Researcher: The target is an archaeal DUF2769 domain-containing protein, with the sequence: MDAFEKLQSELNALSEEERRNEIASMKGECICPDCPTYTQCASENDERLYCFLGKSPECIQSEQGCICPDCPVADKAGLTNIYFCTAGSEKAMRQEK

The starting minibinder is: SRLAERLTRRAFGVVSALRKAREAPEFDEEVAREAERRAEGLARAIEEIVRRRPEEFSERELRDLYDIRDHILLKAEEVARRRLAQ

Here is the predicted structure of the unmutated complex.
């Protein structure tokens, strides 16, 4: 079980309120709003934390560079992918493999 | 592929080391050189592994690995730029 799988297990064991608080904390650390791929549409919809919440529904259509390697969330969570905003969450991408 | 996952995971650690060298309150030459060494080594490893074993990677993984390599090199350049500013 790698670091991401352990984190998912821990999140699933939390109460709904505790899980919401953890998500809010990770949103605060998320650097997606500073990414060259991030758009005004995404900003206006307060989109972020695509690595956990899933790909952008419509706002992000192209890949203009990815700064996930510089993200504290990605490091702490043991993520192994990039471009979550266009490709889906880490969990979804692992399931496709 | 497991190889792509391993390279990506190493990249996150390398970028973290480069960030520490770049953002430290005082420039630390040893920390900077170690982070730069790891960055150059990983960038070369990505190029070599992709060249030798292209079938290990999907088209998506190749594109992502090249973006990661570029990101590493840009961040290493930022550390070098900080050194010149000392």

Modeller: All the structures and outcomes here are computed predictions, not laboratory measurements.

Researcher: Binder R19 forms a salt bridge and a backbone hydrogen bond with target D70, while R60 pairs with target E63 and rests on Y83. What does R19K+R60Y do?

Modeller: Predicted affinity decreases sharply, and no reliable pose emerges. Lysine may not reproduce arginine's hydrogen bonding, and tyrosine cannot form a salt bridge, so either could be responsible.

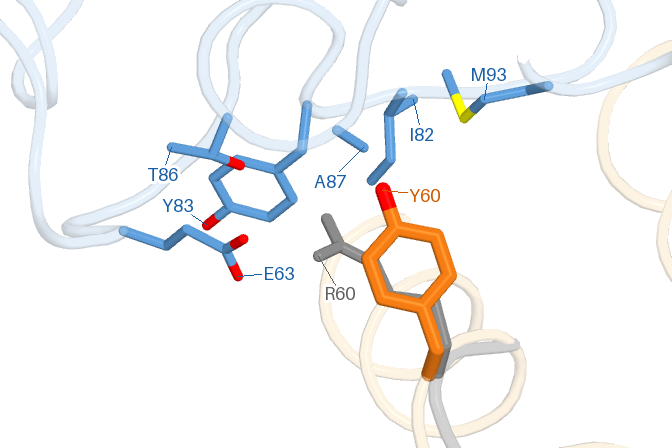
R60Y overlaid on the earlier pose, with the old side chain gray, the new one orange and target residues, including E63 and Y83, blue. Here and below, any dashes link polar atoms that lie close in one sampled model; the description keeps to bonds found in a majority of the models.

Researcher: Binder F12 nestles among target C68, P69, A74, L79 and I82, and R22 pairs with target D70. How about F12M+R22H+R60D?

Modeller: It is a large predicted loss, with no dependable placement. The missing aromatic ring, a weaker charge near target D70 and repulsion from target E63 could all contribute.

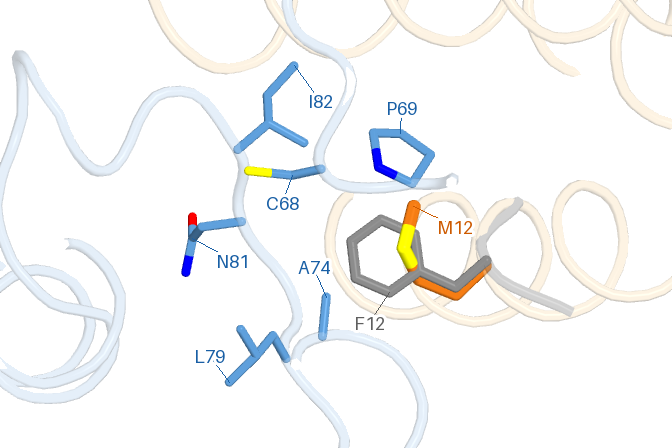
F12M on the earlier pose, among target C68, P69, A74, L79 and I82.

Researcher: And D67S, where the binder's aspartate hydrogen-bonds to target Y83?

Modeller: Computed binding goes down steeply. The pose is uncertain, but serine, shorter and uncharged, is probably a poor partner for the tyrosine.

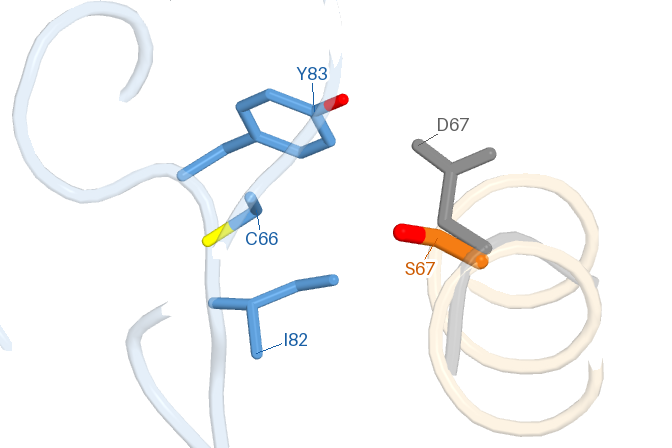
D67S on the earlier pose, near target C66, I82 and Y83.

Researcher: Binder E5 and R9 both touch target T80, and E5 pairs with target K97. What about E5D+R9V+R19A?

Modeller: That variant underperforms in silico, and its contacts are unresolved. Alanine cannot keep the salt bridge to target D70, though the other shortened side chains may matter too.

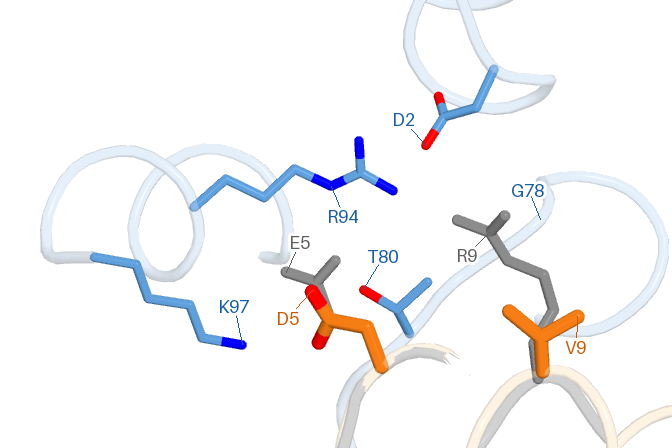
E5D+R9V on the earlier pose, near target G78, T80 and K97.

Researcher: F12W+R60Y+D67M changes the residues facing the target's hydrophobic patch, E63 and Y83. How does it fare?

Modeller: It is a far poorer predicted binder and cannot be placed reliably. Tryptophan may crowd the patch, while the other substitutions remove charged groups that make polar contacts.

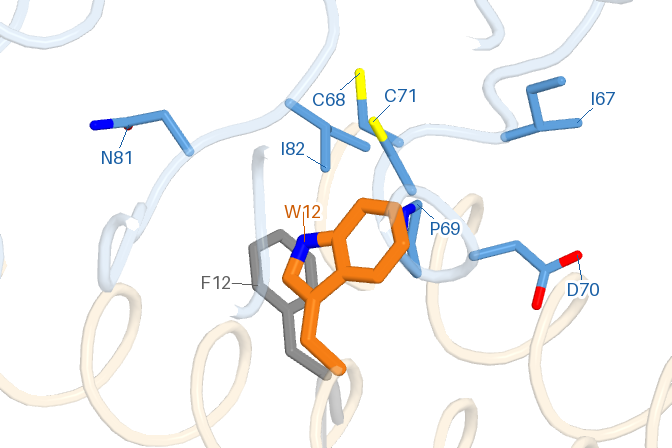
F12W on the earlier pose, beside target C68, P69 and I82.

Researcher: What of E5H+D67N, at the contacts with target T80, K97 and Y83?

Modeller: Predicted affinity decreases, with no clear pose. Asparagine may accept a hydrogen bond less well than aspartate, but losing the charge at binder position 5 could also count.

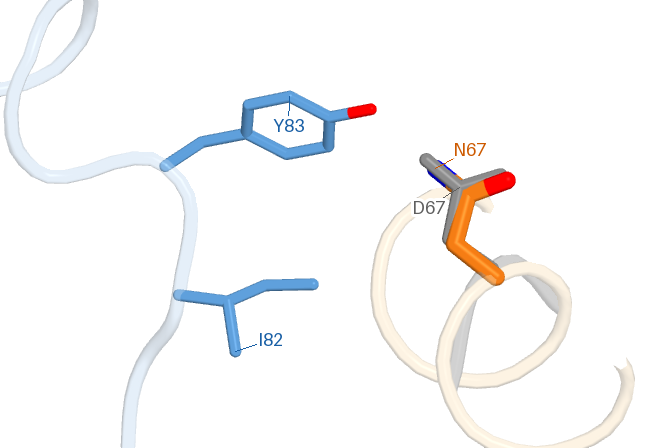
D67N on the earlier pose, beside target I82 and Y83.

Researcher: Binder V15 lies against target P69 and D70, and H71 against target I67 and P69. What happens with V15K+D67F+H71R?

Modeller: Computed binding goes far down, and the arrangement is uncertain. Long, charged side chains probably suit the surface around the proline badly, and phenylalanine cannot keep aspartate's hydrogen bond.

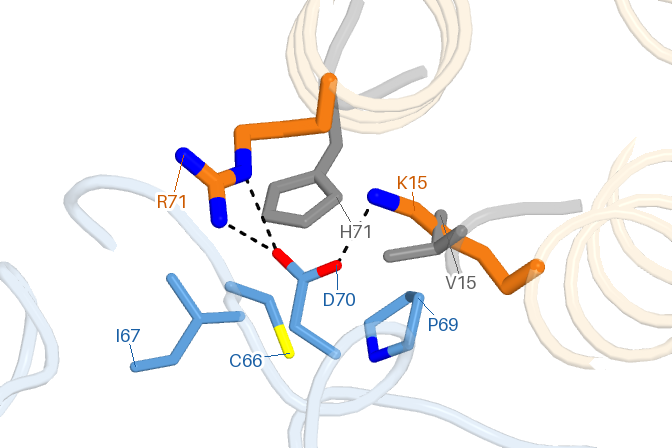
V15K+H71R beside target I67, P69 and D70.

Researcher: What does R19Y do alone, at the arginine that holds target D70?

Modeller: It brings a large predicted loss. There is no trustworthy pose, but a neutral ring presumably cannot replace the arginine's charge and reach.

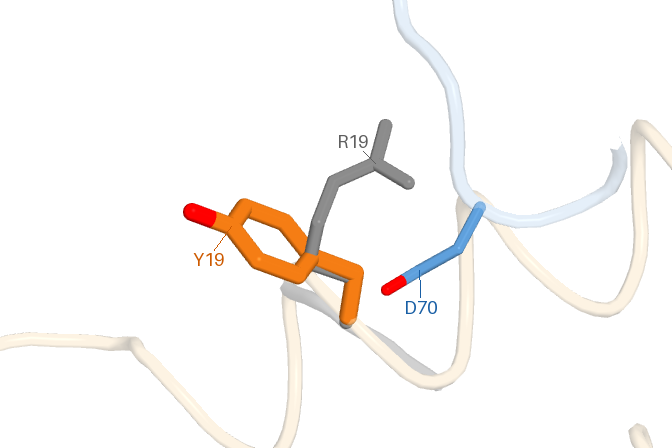
R19Y on the earlier pose, next to target D70.

Researcher: And F12L, at the ring sitting in the target's hydrophobic patch?

Modeller: This variant underperforms badly in silico, without a settled pose. Hydrophobicity alone seems insufficient: leucine lacks the broad, flat face that phenylalanine lays across the patch.

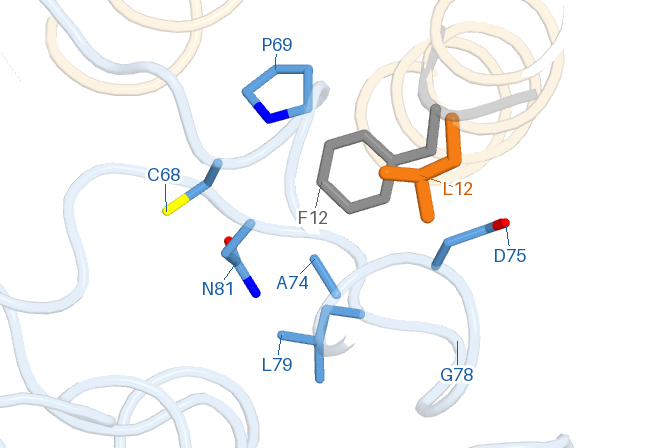
F12L on the earlier pose, among target C68, P69, A74 and L79.

Researcher: Binder R63 only grazes target E63, while binder I68 leans on target I82. How does R63L+I68K compare?

Modeller: Predicted affinity decreases greatly, so the start remains the running best. The contacts are unclear. Putting a charge against target I82 is a plausible cost, though the substitutions are not separated.

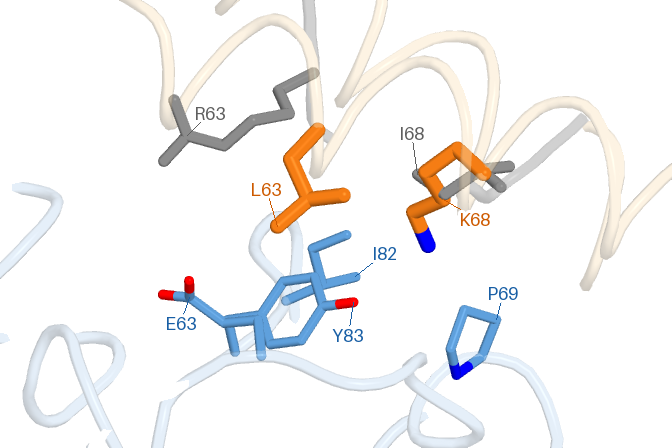
R63L+I68K near target E63, P69, I82 and Y83.

Researcher: I68L+L73R changes that same neighbour of target I82, plus a binder leucine with no lasting target contact. What is the result?

Modeller: A predicted gain, and it becomes the running best. Binder L68 still meets target I82, and H71 gains a hydrogen bond to target D70, while binder R19 and R22 lose their links to it. Leucine may fit better, or arginine may favor this acidic target, but the contacts do not clearly explain the gain.

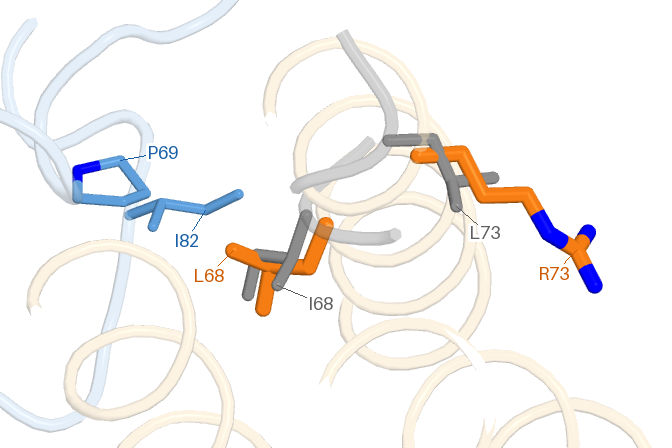
I68L+L73R, shown with target P69 and I82.

Researcher: In that design, binder F12 touches target P69, A74, L79 and I82. What does F12W do by itself?

Modeller: Computed binding goes down sharply, and no pose is convincing. With leucine also unfavorable, the patch appears to select for phenylalanine's particular size and shape.

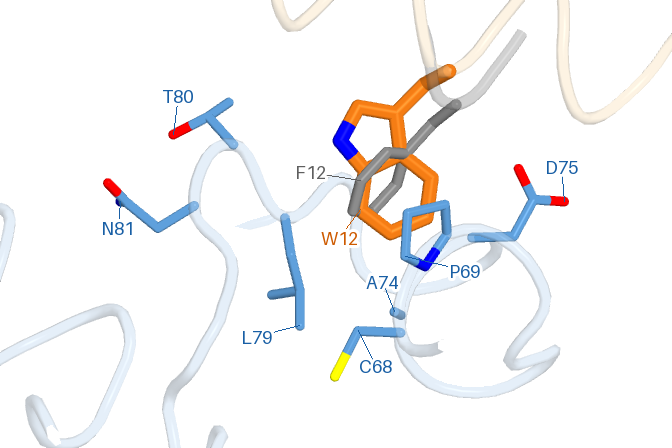
F12W among target C68, P69, A74 and L79.

Researcher: L68I+H71K restores isoleucine beside target I82 and replaces the histidine touching target I67, P69 and D70. How does it do?

Modeller: It is a much poorer predicted binder, with unresolved contacts. Since the starting design accommodates isoleucine, I suspect mainly the lysine's charge beside nonpolar target I67 and P69.

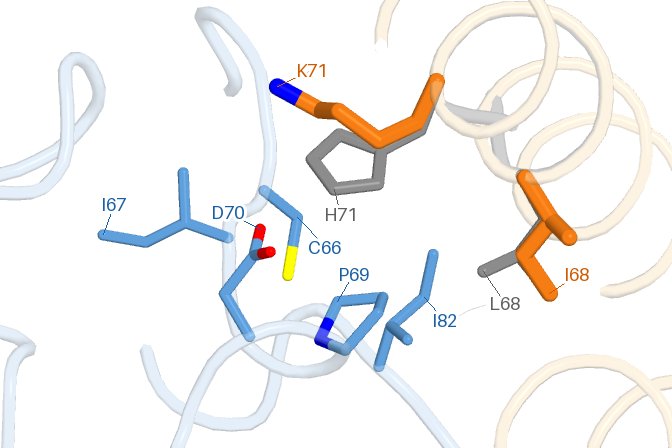
L68I+H71K on the earlier pose, near target I67, P69, D70 and I82.

Researcher: Binder D64 sits against target I82. What about D64E?

Modeller: The predicted loss is large, although the charge is unchanged. Without a reliable pose, I can only infer that the extra methylene is hard to fit there.

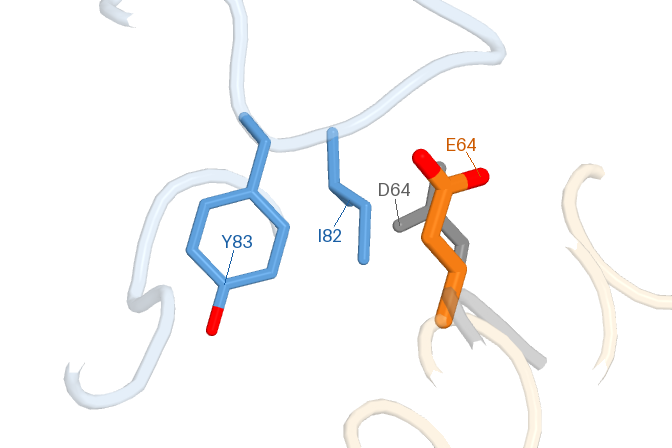
D64E beside target I82 and Y83.

Researcher: Binder T8 touches target T80, R9 touches target G78 and T80 and hydrogen-bonds to the L79 backbone, and E61 pairs with target K97. What comes of T8I+R9G+E61R?

Modeller: It outperforms the running best in silico and replaces it. Binder I8 covers target T80 and N81, R61 hydrogen-bonds to that N81, and G9 hardly reaches the target. Binder S16 and R19 now engage target D75, and R19 regains the target D70 backbone, while R60 leaves target Y83. The first helix may settle more favorably, but no single substitution can take the credit.

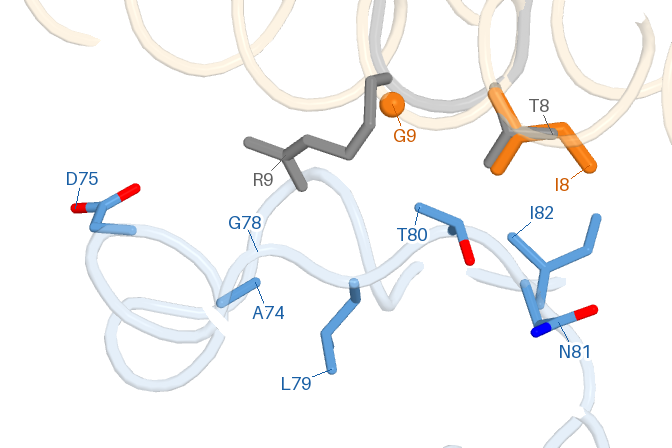
T8I+R9G near target G78, L79, T80 and N81.

Researcher: Binder H71 now touches target P69 and hydrogen-bonds to target D70. What does H71L do?

Modeller: Predicted affinity increases, making this the running best. L71 gives up the hydrogen bond and lies against both target I67 and P69, suggesting that nonpolar packing is worth more here. Binder R19 and R22 add contacts with target D70, although binder D64 comes close to the like-charged target E63.

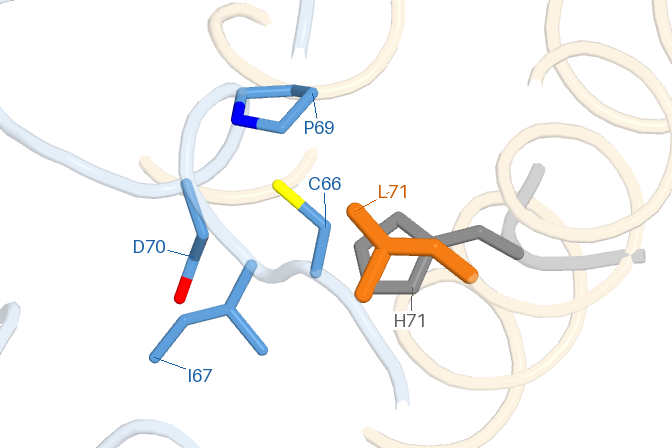
H71L beside target I67, P69 and D70.

Researcher: Binder I8 covers target T80 and N81, S16 hydrogen-bonds to target D75, and Y66 has no consistent target contact. How about I8T+S16K+Y66E?

Modeller: Computed binding goes down, so the running best stays. Binder K16 forms a salt bridge with target D75, but T8 only brushes target T80, F12 loses target C68, and L68 loses target P69. The lost packing probably outweighs the new charge pair.

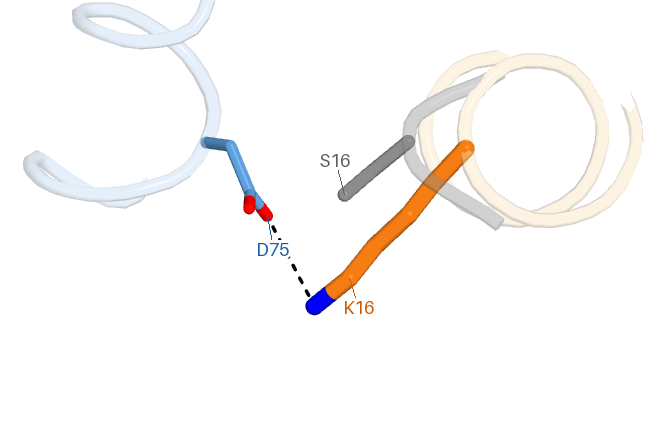
S16K next to target D75.

Researcher: Which design is best overall?

Modeller: The one carrying T8I+R9G+E61R+I68L+H71L+L73R, a far better predicted binder than the start, with a confidently modelled interface. Its sequence is: SRLAERLIGRAFGVVSALRKAREAPEFDEEVAREAERRAEGLARAIEEIVRRRPEEFSERRLRDLYDLRDLIRLKAEEVARRRLAQ

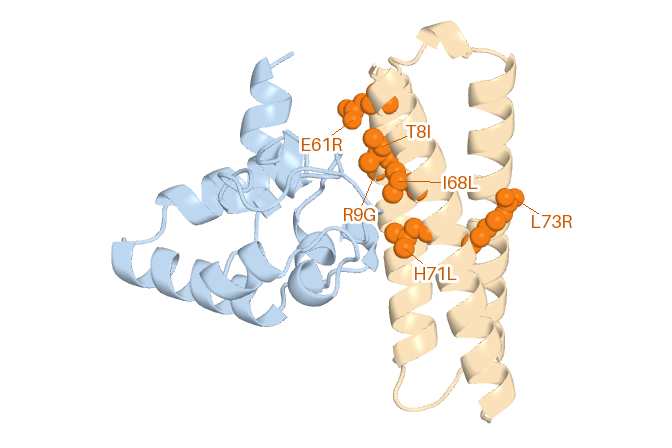
The whole final complex, with the target pale blue, the binder pale orange and side chains that differ from the start as orange spheres.

Researcher: What does this target want from a binder?

Modeller: The predictions favor a closely fitted nonpolar centre on the binder's first and third helices. That means phenylalanine at 12 against target C68, P69, A74, L79 and I82, leucine at 71 against target I67 and P69, and aliphatic side chains at 15 and 68 around target P69 and I82. Isoleucine at 8 extends the packing to target T80 and N81, though the evidence for positions 8, 15 and 68 comes only from combined substitutions.

Around that centre, they favor arginine at 19 for target D70 and D75, aspartate at 67 for target Y83, and the short aspartate at 64 beside target I82. In the final model, binder R22 and K75 also pair with target D70, R60 and R63 pair with target E63, and S16 and R61 hydrogen-bond to target D75 and N81, respectively.

They disfavor resizing binder F12, lengthening D64, replacing R19 or D67 and, less certainly, putting positive charges at 15, 68 or 71. Positive side chains appear to belong at the acidic rim, away from the nonpolar centre.